A nanobody against a MerR-type helix-turn-helix domain

A tyrosine sits among the hydrophobic side chains on one helical face of an HTH merR-type domain-containing protein from Bacillota, offering both a ring to pack against and a hydroxyl for hydrogen bonding. That protein is the target here, and the binder is a nanobody, numbered sequentially along its chain. Every structure and binding outcome described is computed rather than measured.

Target sequence: MTISEVSTKFDLSQDTLRYYERIGLIPPVNRNKNGIREYTEEDCKWVDFIKCMRQSAGLPVEVLIEYVGLFQQGGPED

Starting nanobody: QVQLVESGGGLVQPGGSLRLSCAASGFTSSDYIIYWVRQAPGKGPEWLSHMSSSGRTAKYTDSVKGRFTISRDNAKNTLYLQMNSLKPDDTAVYYCVALSAYTPPDHYWGQGTQVTVSS

Modelled complex:
Amino acid sequence: MTISEVSTKFDLSQDTLRYYERIGLIPPVNRNKNGIREYTEEDCKWVDFIKCMRQSAGLPVEVLIEYVGLFQQGGPED
Amino acid sequence: QVQLVESGGGLVQPGGSLRLSCAASGFTSSDYIIYWVRQAPGKGPEWLSHMSSSGRTAKYTDSVKGRFTISRDNAKNTLYLQMNSLKPDDTAVYYCVALSAYTPPDHYWGQGTQVTVSS
């Protein structure tokens, strides 16, 4: 899916999606041969998850960055 | 099946204390980061506290620092939130939310426990 399609599907602005990727809330999204973001099904699960945690659980950005960072390091560490 | 069950809520007078429990089943709680969240009537949800993945440090939102204490009993697979000096503004449904430390972004919620602080 393109960033425009993801933006429509999850009701998040394209700027919000780029911001989430830039600050590490969403794992890096692969680009195609033309350098355009190509969201996979897994990327969409992450977008939905972050939206849910922000809006339904009220988790601050910095709390979620901590969580995403631990996952990307391969599990919990101090 | 992964389940979270909150308990320990109730009616308490201002200045009182309660200890909430979040009992986990179907998983080892140390494989998850568990967050305490509350939702007051007419307000959006609010993160309160969580422990680090190791359980060695705890973080709190400013409004509860010094009053609330998070702890974990690994033998019982249970997290606790000790709430002291309760105020009417603490009236809410309290939830625990578990995020997997090792798998894709799986998350689980308890059903919540009601805390009411009123004279």

The tyrosine is the target's Y67. With it, the target's F49, M53, L59, V63, L70 and F71 form a nonpolar surface, bordered by the acidic E42, E66 and D78. The nanobody meets this site with its three CDR loops and part of its framework. Each mutant is made from, and compared with, the best design so far, called the working design.

Once S100->T is in CDR3, predicted affinity is far lower. The serine's backbone hydrogen-bonds to the target's Y67, whereas the mutant cannot be placed on the target with confidence. Threonine branches close to the main chain and may disturb the loop shape that presents this bond.

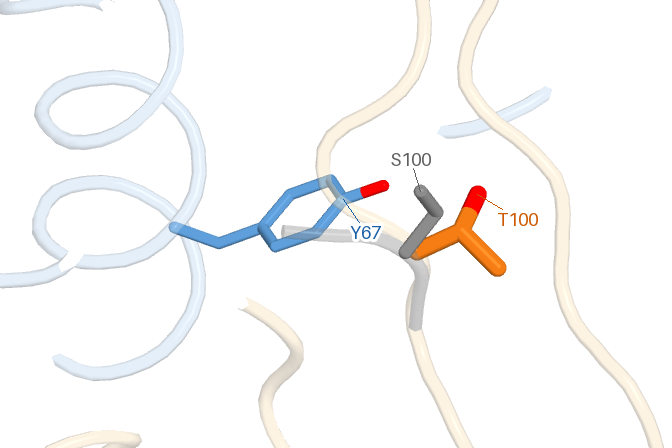
S100->T beside the target's Y67, with the old side chain gray, the new one orange and target residues blue. Throughout, dashed lines are the polar contacts of just the one model drawn; only those that persist from model to model count as bonds in the text.

The CDR2 swap S54->T leaves modelled binding essentially where it was. Both residues pack against the target's D78 and hydrogen-bond to it. The hydroxyl is preserved and the extra methyl appears to add nothing, so serine stays.

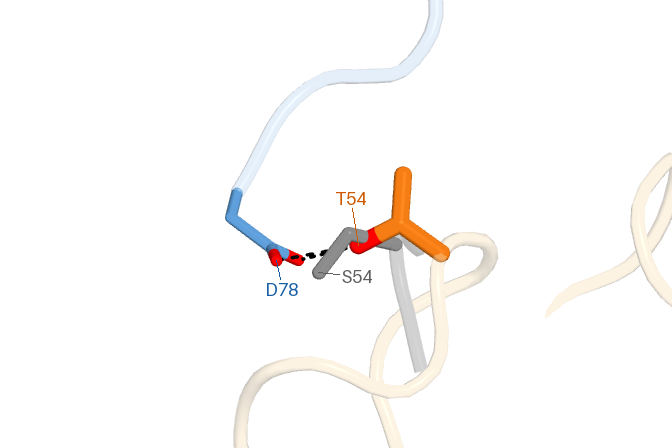
S54->T beside the target's D78.

The S100->P mutant is predicted to be better able to bind. The backbone hydrogen bond to the target's Y67 survives, while the binder's T103 gains the target's F71 and the binder's Y102 leaves the target's P76. Proline may hold CDR3 in a suitable shape where threonine does not. It enters the working design.

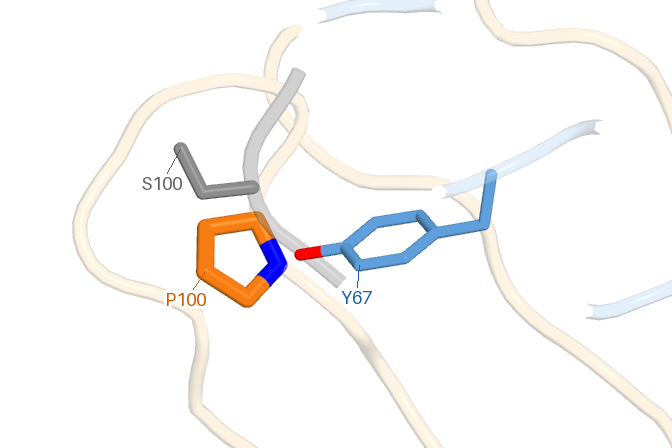
S100->P beside the target's Y67.

L99->N, in CDR3, is expected to impair binding severely. Leucine packs against the target's F49, M53 and Y67; asparagine keeps only the two rings. The binder's I33 and T103 lose their contacts with the target's L70 and F71, although its V97 and P104 make new ones. In this setting, the smaller, polar residue seems to unsettle the surrounding packing.

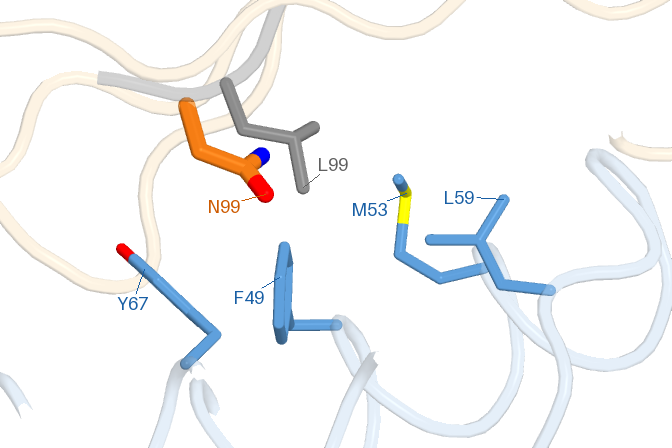
L99->N among the target's F49, M53, L59 and Y67.

Taken together, S53->L, L99->N and Y102->R seem to help binding in the prediction. Binder position 53, in CDR2, has no steady contact before or after, and position 102 only grazes the target's Y67 and F71 with either residue. N99 again gives up the target's M53. The contacts do not explain the gain, but the effect of asparagine evidently depends on its companions. All three swaps are carried forward.

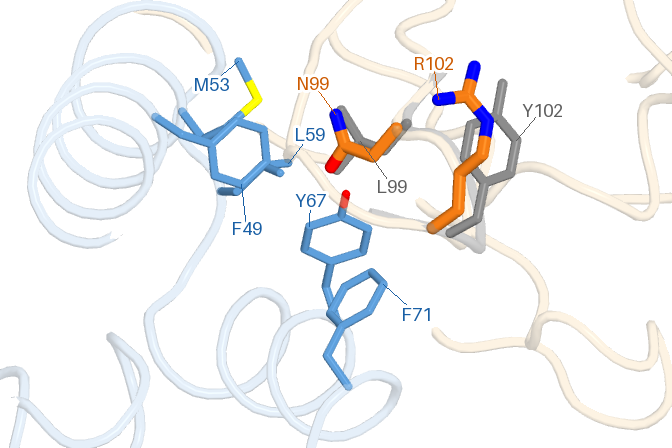
L99->N and Y102->R with the target's F49, M53, L59, Y67 and F71.

With Y32->A, A101->V and T103->F in the sequence, computed affinity is higher. In CDR3, A101 only brushes the target's L70 and F71, while valine packs against both and against Y67. Position 103 moves from the target's F71 to E42, K45 and W46, and the binder's P105 gains the target's Y67. Position 32, in CDR1, has no steady contact either way. Broader nonpolar coverage is a plausible cause, though no single swap can be credited. The working design takes all three.

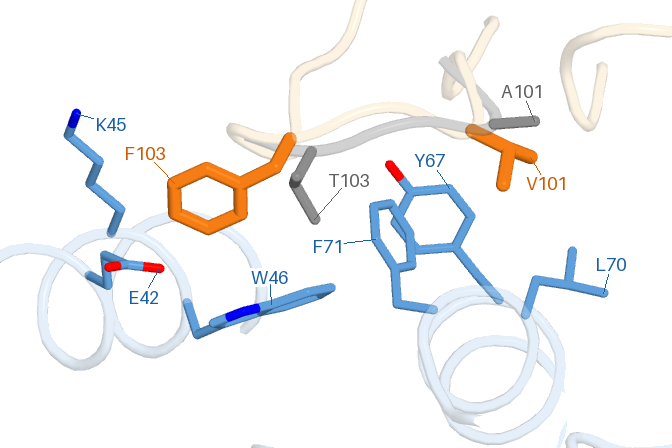
T103->F and A101->V with the target's E42, K45, W46, Y67, L70 and F71.

N99->I pushes predicted binding downward. Isoleucine regains the target's M53 while keeping F49 and Y67, but the binder's V101 loses the target's Y67, and the binder's L53, which by now rests on the target's L70, loses that contact. A branched side chain may fill its own space at its neighbors' expense. Asparagine stays.

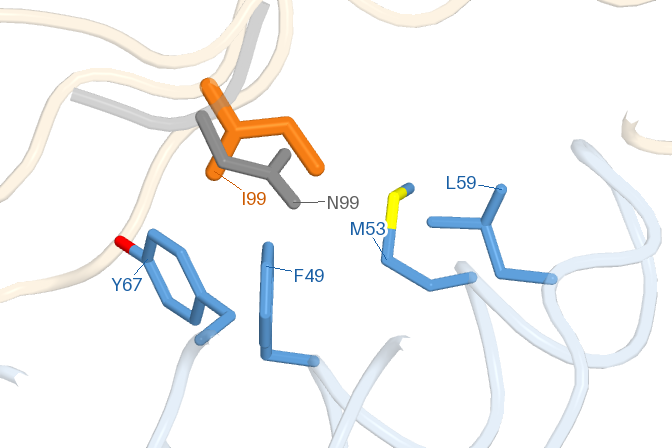
N99->I among the target's F49, M53, L59 and Y67.

The R102->K mutant is modelled as about equally able to bind. Either long, positive side chain only skims the target's Y67 and F71, so the exchange alters little at the interface. Arginine is retained.

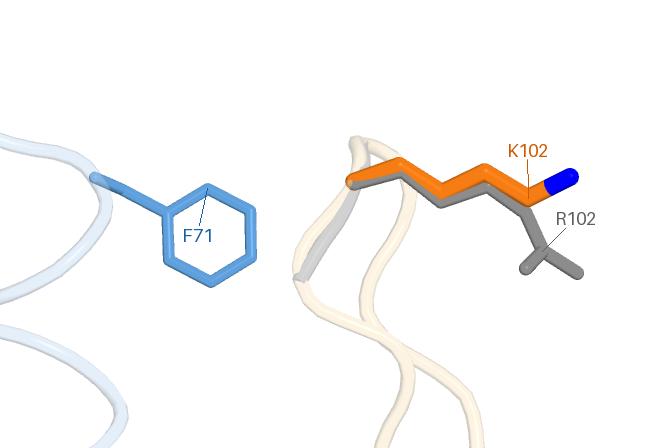
R102->K near the target's F71.

The combination of L53->E, S54->T and P105->D is predicted to impair binding greatly. No reliable pose emerges. Beforehand, the binder's L53 lies on the target's L70, its S54 bonds to the target's D78, and its P105 packs against the target's W46, F49 and Y67. Since S54->T was neutral earlier, suspicion falls on the two acids, which bring charge to nonpolar surfaces.

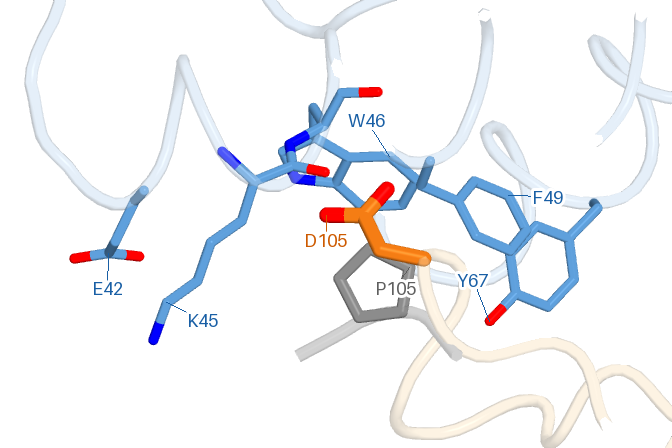
P105->D, laid onto the working design's pose, with the target's E42, K45, W46, F49 and Y67.

As a set, L53->F, V101->I and P105->E appear to hurt computed binding badly. Again the binder finds no dependable placement. The larger residues at 53 and 101 may crowd the target's L70, and glutamate replaces a proline nestled against three target rings. Both mutants with an acid at 105 fare poorly, although neither isolates it.

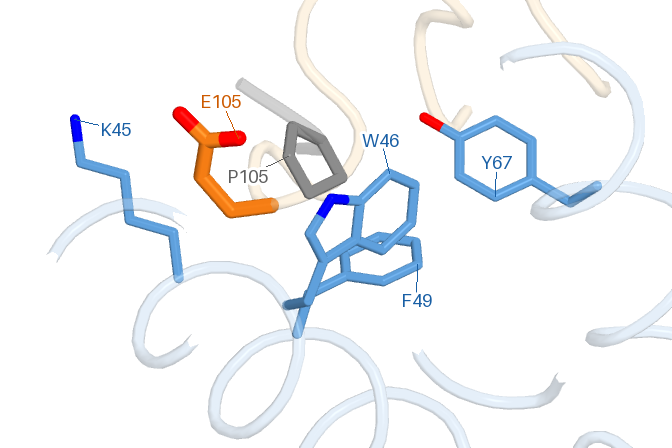
P105->E, laid onto the working design's pose, with the target's K45, W46, F49 and Y67.

Once R56->V, R102->G and F103->D are in place, expected affinity is lower. Binder position 56, in CDR2, loses a faint touch on the target's D78, and position 102 remains marginal. Aspartate at 103 trades the phenylalanine's packing for a like charge near the target's E42. The binder's V101 also slips off the target's Y67 and F71, while its I33 gains the target's E66 and Y67. Repulsion and lost packing probably both contribute.

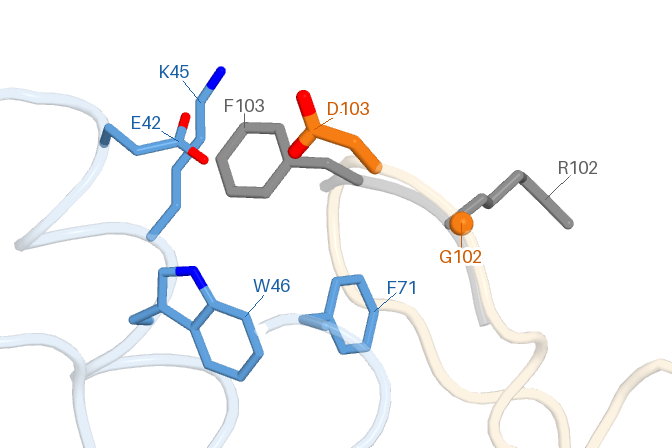
F103->D and R102->G with the target's E42, K45, W46 and F71.

Y35->R, in CDR1, drives modelled binding sharply downward. Tyrosine covers the target's L59 and V63; arginine keeps only L59, and the binder's N99 loses the target's F49. A flexible, charged side chain is likely a poor substitute for a flat ring on this hydrophobic patch.

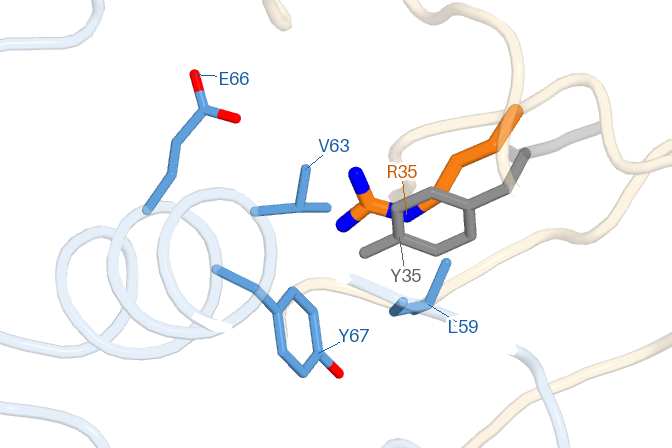
Y35->R with the target's L59, V63, E66 and Y67.

The mutant carrying Y35->M, L53->N and F103->R is predicted to be much less able to bind. Methionine reaches the target's M53, A57, L59 and Y67 but, like arginine, misses V63. The binder's N53 leaves the target's L70, and its R103 only grazes the surface around the target's E42 and W46. The binder's I33, P45, W47 and H50 also change contacts, suggesting a shifted seating that methionine's wider reach does not make up for.

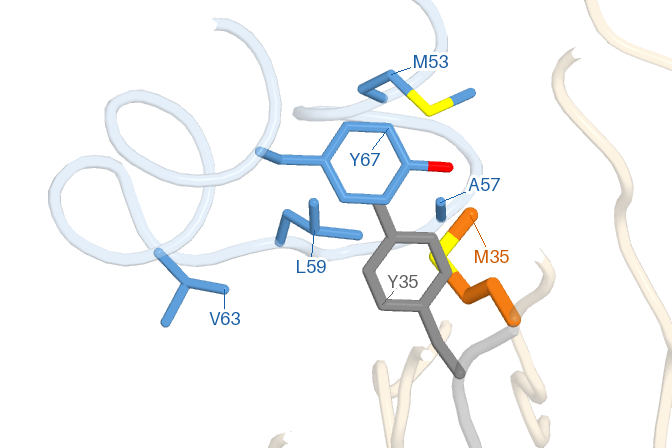
Y35->M with the target's M53, A57, L59, V63 and Y67.

S52->H, in CDR2, probably weakens binding, according to the prediction. Serine hydrogen-bonds to the target's D78. Histidine instead packs on the target's L70, which the binder's L53 loses, while the binder's I33 picks up the target's Y67. The larger residue seems to sacrifice a polar bond for a surface that was already covered.

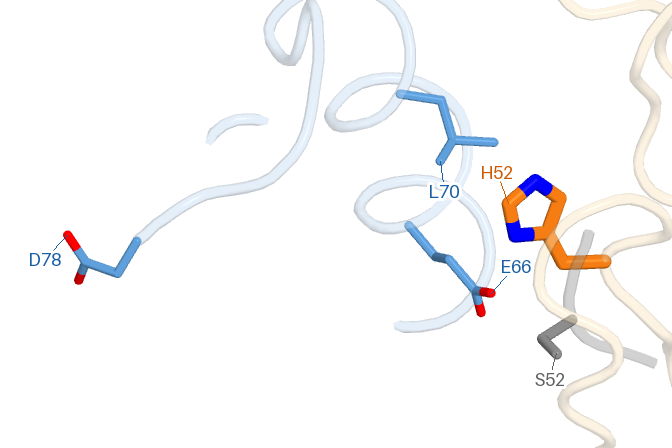
S52->H with the target's E66, L70 and D78.

In combination, R56->A, N99->I and F103->Y look very harmful to modelled binding. Alanine has no steady contact, and isoleucine again reaches the target's M53 as the binder's L53 and V101 lose the same contacts as before. Tyrosine at 103 keeps the target's E42 but not K45 or W46, and the binder's P105 loses the target's Y67. The drop exceeds that of N99->I alone, so the other swaps probably add to the cost.

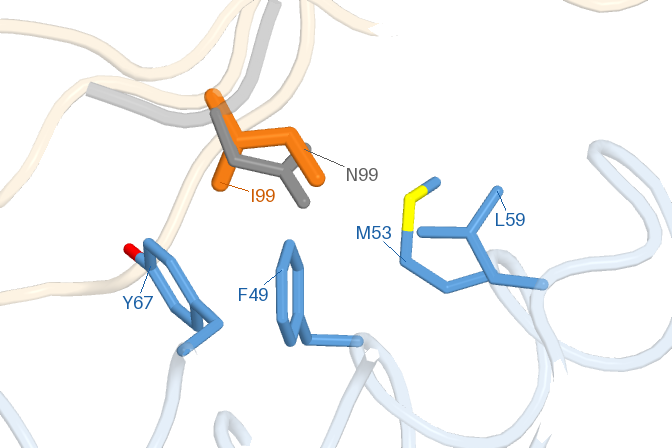
N99->I among the target's F49, M53, L59 and Y67.

With D106->P in CDR3, predicted affinity is far lower. Aspartate lightly touches the target's F49 and Y67, proline only F49, and the binder's V97 gains the target's M53. Such small changes do not explain the loss; a proline directly after the binder's P104 and P105 may restrict the loop too much.

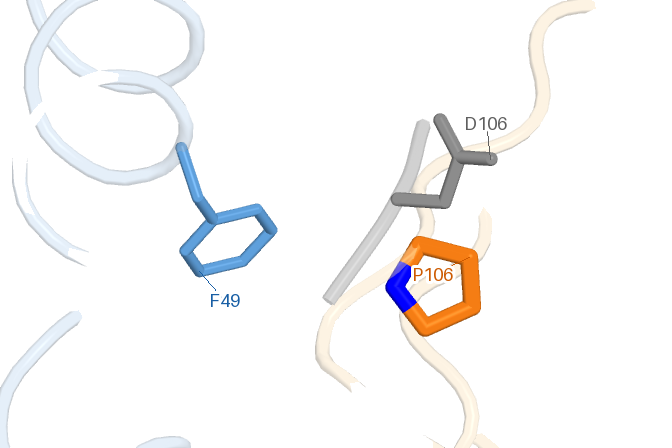
D106->P near the target's F49.

S52->L moves computed binding downward. The hydrogen bond to the target's D78 disappears, leucine makes only glancing contact with the target's L70, and the binder's L53 loses its packing there. As with histidine, a bulky residue seems to cost both a bond and a neighbor's contact.

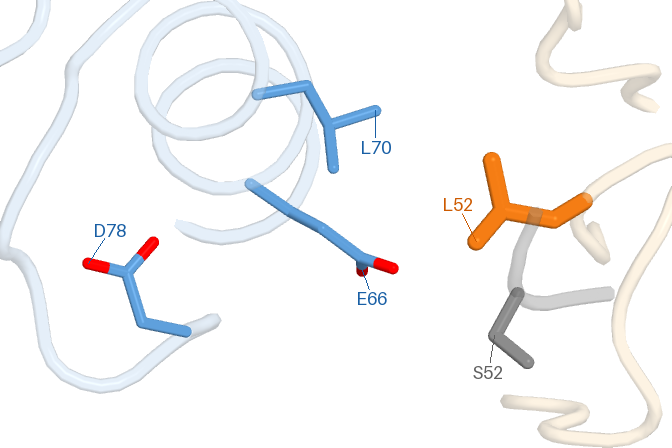
S52->L with the target's E66, L70 and D78.

The best design overall therefore carries Y32->A, S53->L, L99->N, S100->P, A101->V, Y102->R and T103->F. It is predicted to bind far better than the starting nanobody, with a confidently modelled interface.

Final nanobody: QVQLVESGGGLVQPGGSLRLSCAASGFTSSDAIIYWVRQAPGKGPEWLSHMSLSGRTAKYTDSVKGRFTISRDNAKNTLYLQMNSLKPDDTAVYYCVANPVRFPPDHYWGQGTQVTVSS

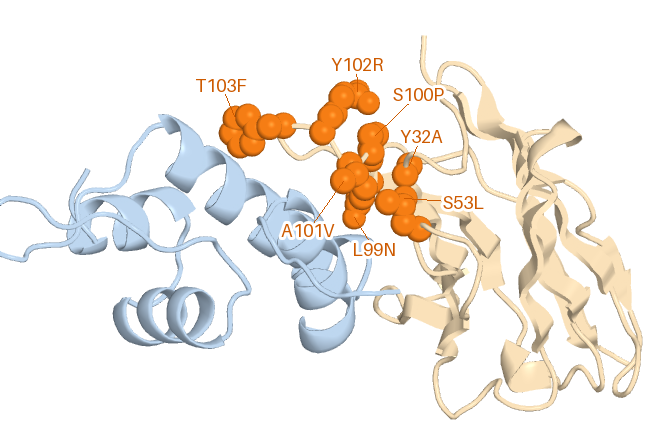
The final complex, with the target pale blue, the binder pale orange and side chains that differ from the start as orange spheres.

The predictions favor a binder whose CDR3 wraps the target's aromatic residues. Proline at 100 presents a backbone hydrogen bond to the target's Y67, valine at 101 covers the target's Y67, L70 and F71, phenylalanine at 103 lies against the target's E42, K45 and W46, and proline at 105 meets the target's W46, F49 and Y67. Position 99 depends on context, with asparagine preferred to isoleucine in the final loop, while 102 accepts arginine or lysine.

Outside CDR3, they favor tyrosine at 35 over the target's L59 and V63, leucine at 53 on the target's L70, and small hydroxyl-bearing residues at 52 and 54 for the target's D78. The binder's H50 and K59 pair with the target's E66, and its V37, P45, W47 and W109 cover the target's stretch from S56 to V63, though none of these six is varied here. The models disfavor threonine at 100, arginine at 35, bulk at 52 and proline at 106. Less certainly, since the evidence comes from combined swaps, they also disfavor charged or polar replacements at 53, 103 and 105.